# Fitting a nanobody to a DUF5655 domain

This site on a DUF5655 domain-containing protein from Marinifilaceae mixes greasy side chains with charged ones. A binder must cover the nonpolar surface without burying charges that lack partners.

Target: MPWTCPNCKRILPGPNQYHSCYITDKETHIKKMGDHVIDTFTLLEEYVNTFENIEILYLKTCIQFKIGANFLSVYPKKDRLVLEYQLHQEEDVFPVIFCKRISKNRVLHRLVIAEPDDFDEQIKDWIKAAYWTVRKK

Starting nanobody: EVQLQESGGGLVQAGGSLRLSCAASGRTFSIFAMGWFRQAPGKEREFVAEIYLKRNLTYYADSVKGRFTISRDNAKNTVYLQMNSLKPEDTAVYYCAAEYSWDPDDSYWGQGTQVTVSS

Backbone model:
């Protein structure tokens, strides 16, 4: 069963899964990214910052965007970003590379983007849907 | 929990080809991506190629595009790196990596296989 770490809120395969909950900063993540990835992340960040009541948490391993709860995790790499988010239903279409139901009302999704042109309206729509999926009334 | 075994490295003349293999064993149902990284002496480990298993989406470092091809066989537990038009600059230890399906930050690594390209 998937398990949400009570400290860092990452979704992991179980409570004994080794992981780091260490908090860091934006600059540490930027240093890992190549220039085209930085540009892509900048567009993503600008879009998400238009949402209400956003908190950003920089973990050693990922960047979490939150509205109380985490609705989008970004795992930066030198040449790409892995986006992870939850929706109420499965949306298993290109470019989604991972779908897994984690509860009755939640399906975890992952996709990969690498360049600014990859960050299109479909991905924006999914991120917004994830925000509303997680947002409490 | 996942073990990775590389093979296929060796010595080859510039312009030649090699095919690397990486076999995964253990809890392999948990892998969502597999790929190749390389490290030359005195340099940082660098990305070469990756395949996301759900849709067979592939990504390549600019330095190898058009020359290298990542693929997998029908068993889905083995990936291949076909390296064509090899250059001395491709000389490195090549590492297989697998990304775990529940933790995209954490990877399993093989022990590496040496590729040496002579002039």
């Amino acid at each position: 069963m998937p398990w949400t770490c009570p400290n860092c809120k990452r979704i992991l395969p179980g409570p004994n899964q080794y992981h780091s909950c260490y908090i860091t900063d934006k600059e540490t993540h930027i240093k890992k990214m190549g220039d085209h990835v930085i540009d892509t992340f900048t567009l993503l960040e600008e879009y998400v910052n238009t949402f209400e009541n956003i908190e950003i948490l920089y973990l050693k391993t990922c960047i979490q965007f939150k509205i109380g709860a985490n609705f989008l995790s970004v795992y930066p790499k030198k040449d790409r970003l892995v986006l992870e988010y939850q929706l109420h239903q499965e949306e298993d279409v290109f470019p989604v590379i991972f779908c897994k139901r984690i509860s009755k009302n939640r399906v975890l999704h992952r996709l990969v983007i690498a360049e600014p042109d990859d960050f299109d309206e479909q991905i924006k729509d999914w991120i917004k849907a994830a925000y509303w999926t997680v947002r409490k009334k | 929990e996942v073990q990775l075994q590389e093979s296929g490295g060796g010595l080859v003349q510039a312009g030649g080809s090699l095919r690397l293999s990486c076999a995964a064993s253990g809890r392999t149902f948990s892998i969502f991506a597999m790929g190749w990284f390389r490290q030359a002496p005195g340099k940082e480990r660098e990305f070469v190629a990756e395949i996301y298993l759900k849709r067979n989406l592939t990504y390549y470092a600019d330095s190898v595009k058009g020359r290298f091809t990542i693929s997998r066989d029908n068993a889905k537990n083995t990936v291949y790196l076909q390296m064509n038009s090899l250059k001395p600059e491709d000389t490195a230890v090549y590492y297989c990596a697998a990304e775990y399906s529940w933790d995209p930050d954490d990877s399993y690594w093989g022990q590496g296989t040496q590729v040496t390209v002579s002039s």

Every structure and binding effect described here is computed, not measured. Numbering is sequential along each chain, without an antibody scheme. Each mutant carries replacements in the binder and is compared with the incumbent, the best design so far.

## 1. E50P/Y100M

What do proline in CDR2 and methionine in CDR3 do?

Prediction: The calculation strongly disfavors them. Binder Glu50 had paired with target Arg80, and binder Tyr100 lay against target Pro13. No reliable pose emerges, and neither replacement can be singled out.

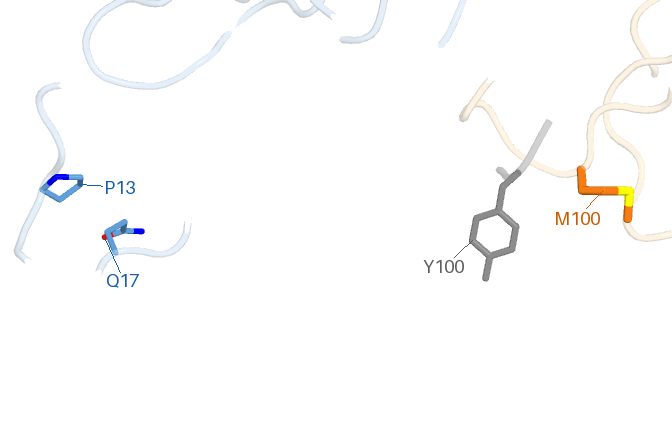
Y100M near target Pro13 and Gln17, with the old side chain gray, the new orange and target residues blue. Dashes in these pictures mark polar contacts in a single prediction; the text counts only contacts that most of the models share.

## 2. Y52F

Does the hydroxyl of binder Tyr52, in CDR2, matter?

Prediction: Without it, binding is far less likely, by the model. The tyrosine hydrogen-bonds to target Arg80 and covers target Ile97 and Val112; the mutant cannot be placed with confidence.

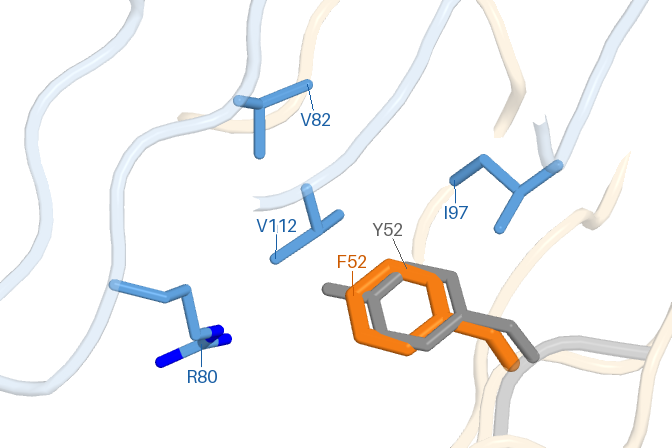
Y52F with target Arg80, Val82, Ile97 and Val112.

## 3. F32V/R55Y

How do a smaller CDR1 residue and an aromatic CDR2 residue fare?

Prediction: The pair is favored and becomes the incumbent. Binder position 32 shifts from target Ile97 to Phe98. Binder Tyr55 gives up arginine's salt bridge to target Asp92 and its backbone hydrogen bonds, instead bonding to the target Phe94 backbone and resting on Phe94 and Pro95. A ring may suit this nonpolar loop, though either replacement could be responsible. Binder Tyr52 loses its hydrogen bond.

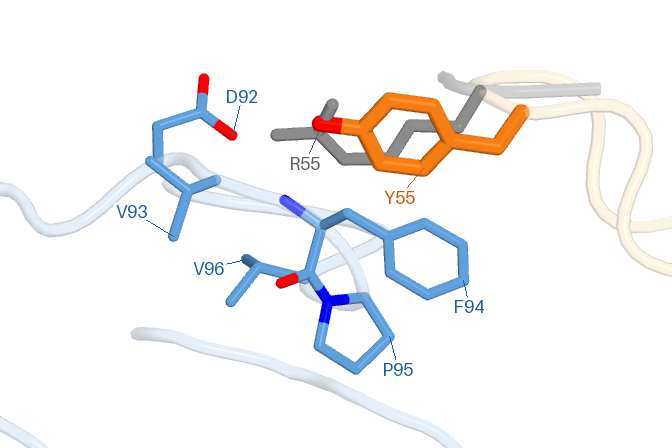
R55Y beside target residues Asp92 through Val96.

## 4. Y52F

What does phenylalanine do in this new background?

Prediction: It is strongly disfavored. Both rings touch target Ile97 and Val112, while binder Tyr59 loses contact with target Arg80. With no Tyr52 hydrogen bond to lose here, the contacts explain the penalty poorly.

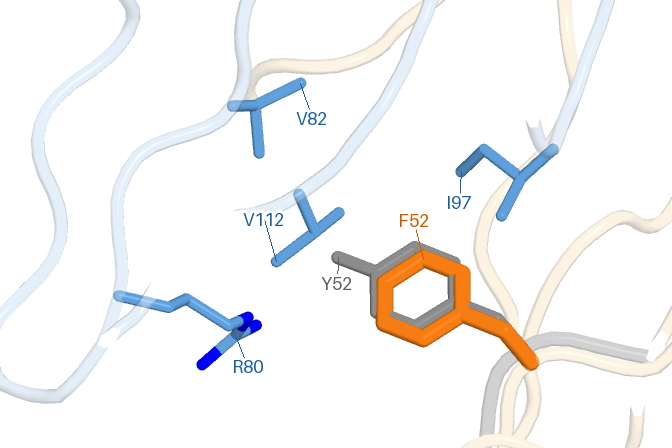
Y52F among target Arg80, Val82, Ile97 and Val112.

## 5. Y52D

Can aspartate serve at the same position?

Prediction: The model makes binding far less likely, and finds no dependable pose. A short acid probably cannot replace a ring over target Ile97 and Val112, even with target Arg80 nearby.

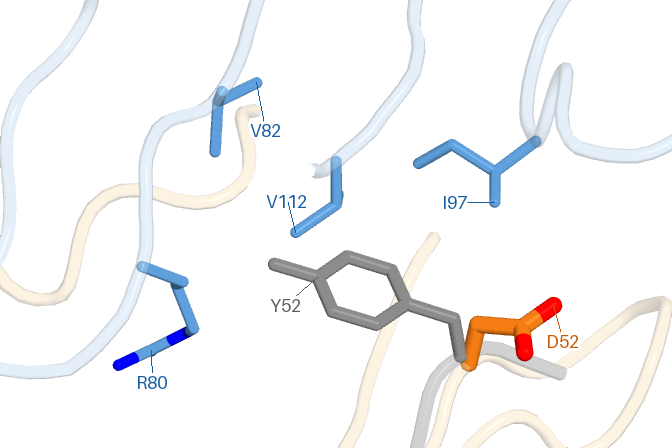
Y52D laid onto the earlier pose, with target Arg80, Val82, Ile97 and Val112.

## 6. N56G

What follows from a glycine in CDR2?

Prediction: This mutant is disfavored. Neither residue touches the target consistently, and binder Trp102 actually gains contact with target Lys100 and Ile102. Contacts do not explain the result; extra loop flexibility might.

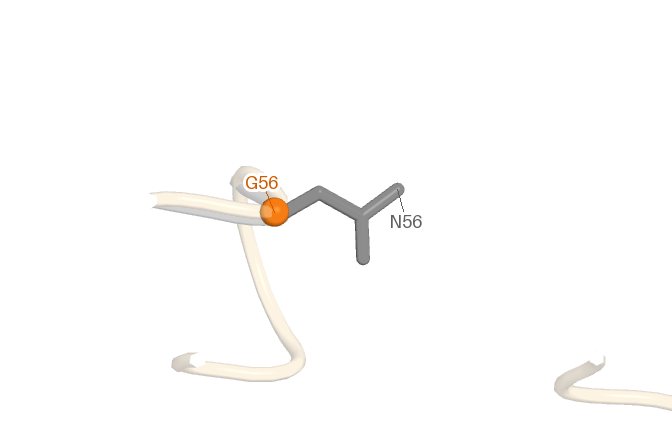
N56G, with no target residue close enough to draw.

## 7. E50A

What if binder Glu50 shrinks to alanine?

Prediction: Binding is more likely, by the model, and E50A joins the incumbent. The salt bridge to target Arg80 gives way to a glancing touch. Binder Tyr52 now lies against that arginine and hydrogen-bonds to it, while binder Val32 reaches target Ile97. Removing the acid may free the arginine to meet the tyrosine.

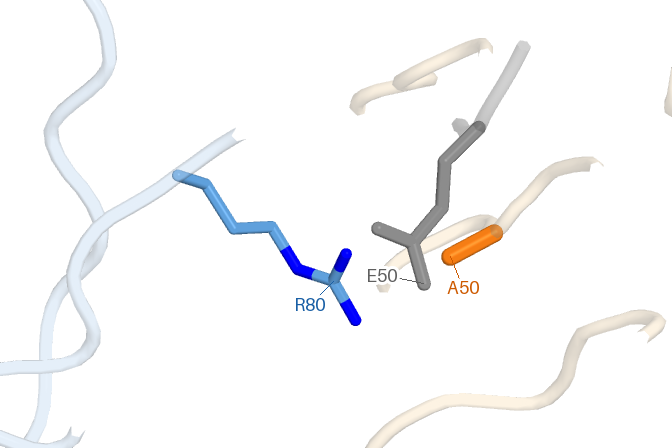
E50A beside target Arg80.

## 8. D103S

Does the charge of binder Asp103, in CDR3, count?

Prediction: The calculation sees little difference, so the incumbent stays. Either residue only grazes target Arg110, suggesting the charge contributes little.

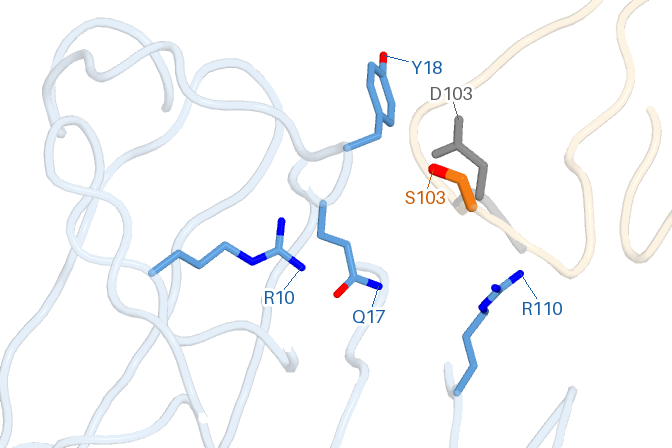
D103S with target Arg10, Gln17, Tyr18 and Arg110.

## 9. Y52F/P104I

How does phenylalanine fare alongside a CDR3 isoleucine?

Prediction: The combination is heavily disfavored. Binder Ile104 keeps proline's contacts with target Tyr75, Lys77, Glu84 and Arg110, adding Val82. Binder Phe52 keeps its packing but cannot hydrogen-bond to target Arg80. Given its earlier results alone, Y52F is the likelier cause.

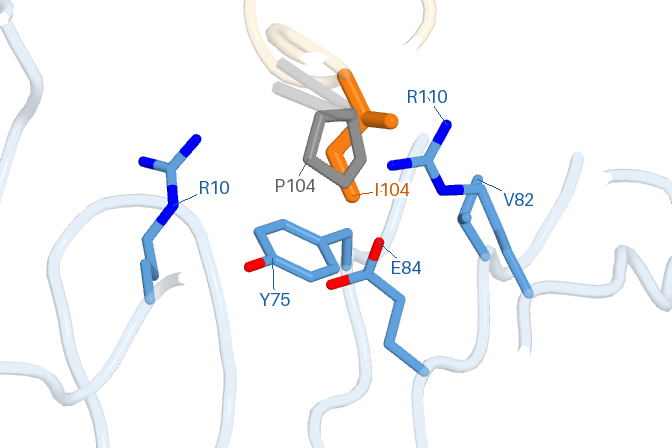
P104I with target Arg10, Tyr75, Val82, Glu84 and Arg110.

## 10. D103S/P104I

And if that isoleucine accompanies serine instead?

Prediction: Binding is about as likely as before, by the model, and the incumbent remains. Binder Ser103 makes no lasting contact. Binder Ile104 adds target Val82 but loses the backbone hydrogen bond to target Lys77, perhaps an even trade.

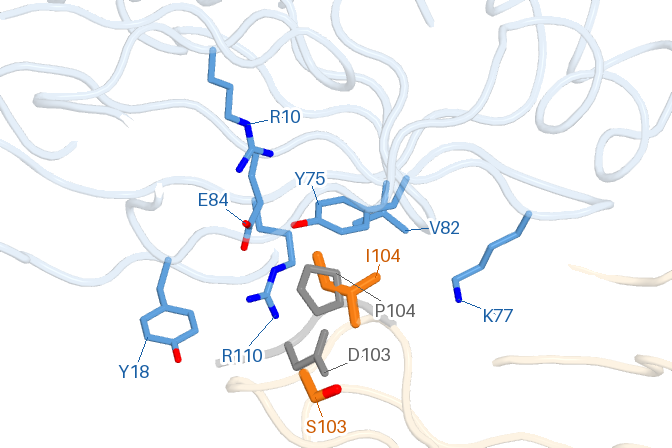
D103S/P104I with target residues including Tyr75, Lys77, Val82 and Arg110.

## 11. S101G/P104I

What about pairing the isoleucine with a CDR3 glycine?

Prediction: The calculation disfavors this pair. Binder Gly101 loses serine's contact with target Phe98 and its backbone hydrogen bond to target Arg110. Binder Ile104 retains only target Tyr75 and Arg110. Glycine may loosen the loop, though it is not tested alone.

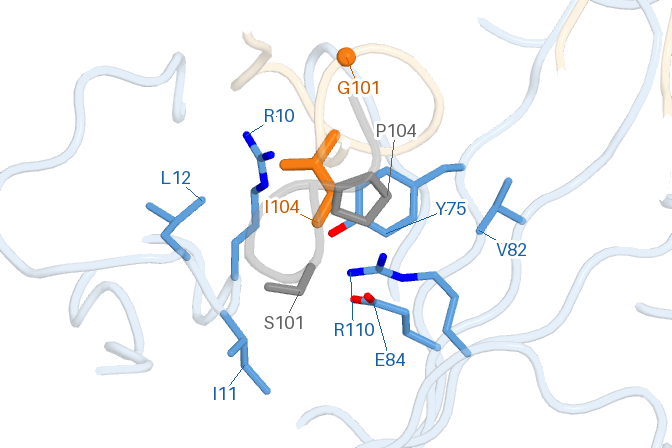
S101G/P104I with target residues including Tyr75, Glu84 and Arg110.

## 12. Y52F

Is phenylalanine alone tolerated now that binder position 50 is alanine?

Prediction: It is strongly disfavored. The tyrosine was hydrogen-bonded to target Arg80; without its hydroxyl, no trustworthy pose appears.

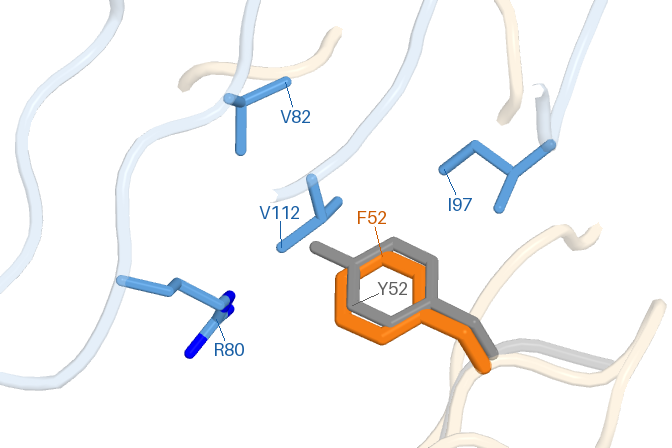
Y52F near target Arg80, Val82, Ile97 and Val112.

## 13. Y52Q

Can a polar amide stand in for that tyrosine?

Prediction: By the model, this mutant is far less likely to bind. Glutamine touches target Ile97 but loses Arg80 and Val112. The position seems to need ring and hydroxyl together.

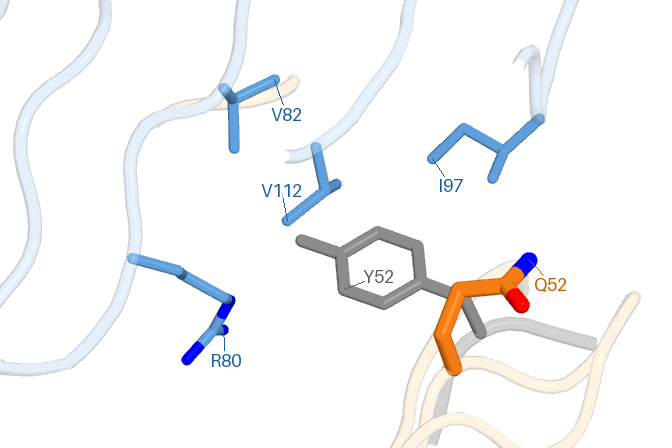
Y52Q with target Arg80, Val82, Ile97 and Val112.

## 14. E99S/D105E

What if one CDR3 acid is removed and another lengthened?

Prediction: The pair is sharply disfavored. Binder Glu99 had formed a salt bridge with target Arg110, and binder Asp105 touched target Thr61. The mutant's pose is uncertain, and the two effects cannot be separated.

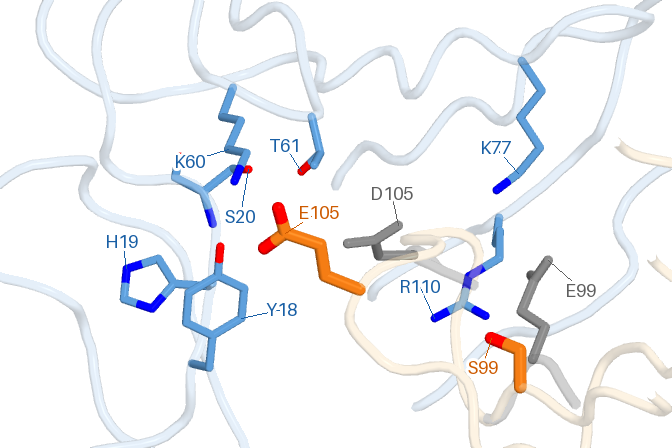
E99S/D105E laid onto the earlier pose, with target residues including Thr61, Lys77 and Arg110.

## 15. K54Y/Y59I

How does CDR2 respond to gaining one ring and losing another?

Prediction: Modelled binding becomes far less likely. Binder Lys54 had paired with target Asp92, while binder Tyr59 covered target Arg80, Val112 and Ala114. No convincing pose remains; losing either the charge or the ring could be responsible.

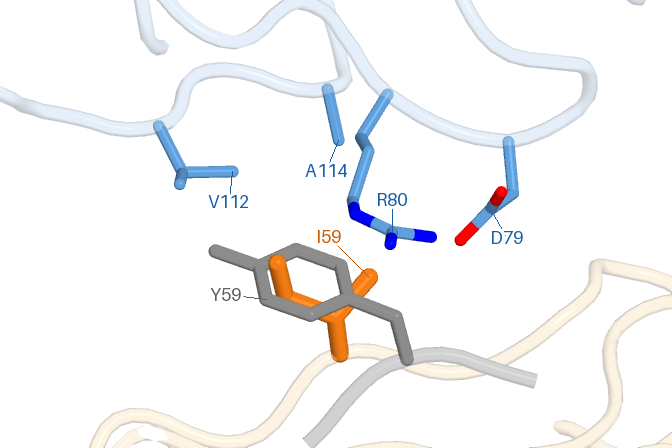
Y59I with target Asp79, Arg80, Val112 and Ala114.

## 16. Y59W

Does a larger ring suit binder position 59?

Prediction: The calculation strongly disfavors it. Tryptophan touches the same target residues as tyrosine. However, binder Glu99 switches from target Arg110 to Arg80, and binder Tyr100 loses its backbone hydrogen bond to target Arg110. The added bulk may shift how the nanobody sits.

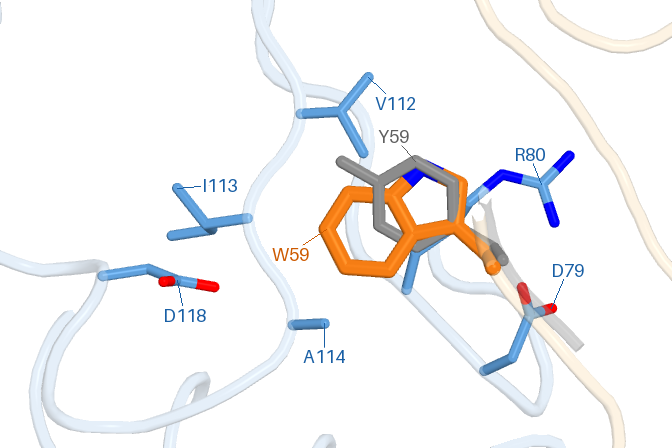
Y59W with target residues including Arg80, Val112 and Ala114.

## What this target wants

The best design, mutant 7, carries F32V/E50A/R55Y. The calculation strongly favors it over the start and models its interface confidently.

Final nanobody: EVQLQESGGGLVQAGGSLRLSCAASGRTFSIVAMGWFRQAPGKEREFVAAIYLKYNLTYYADSVKGRFTISRDNAKNTVYLQMNSLKPEDTAVYYCAAEYSWDPDDSYWGQGTQVTVSS

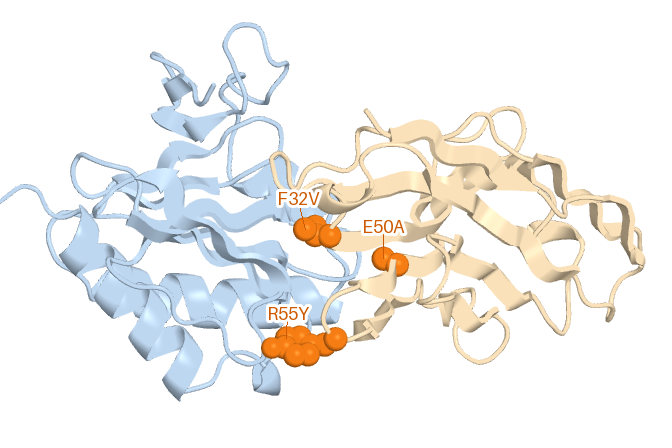
The final complex, with the target pale blue, the binder pale orange and replaced side chains as orange spheres.

The predictions favor tyrosines at binder positions 52 and 59, which together cover target Arg80, Ile97, Val112 and Ala114, with a small, neutral alanine at binder position 50. They also favor binder Val32 and Tyr55, tested only together, against target Ile97/Phe98 and Phe94/Pro95 respectively.

In the preferred model, binder Lys54, Glu99 and Asp106 pair with target Asp92, Arg110 and Lys77 respectively. The binder's backbone at 100 and 101 holds target Arg110, while binder positions 103 and 104 tolerate some variation.

The predictions argue against replacing binder Tyr52, enlarging Tyr59 or placing glycine at 56. Evidence against losing binder Lys54, Glu99 or Ser101 is less direct, coming only from paired replacements.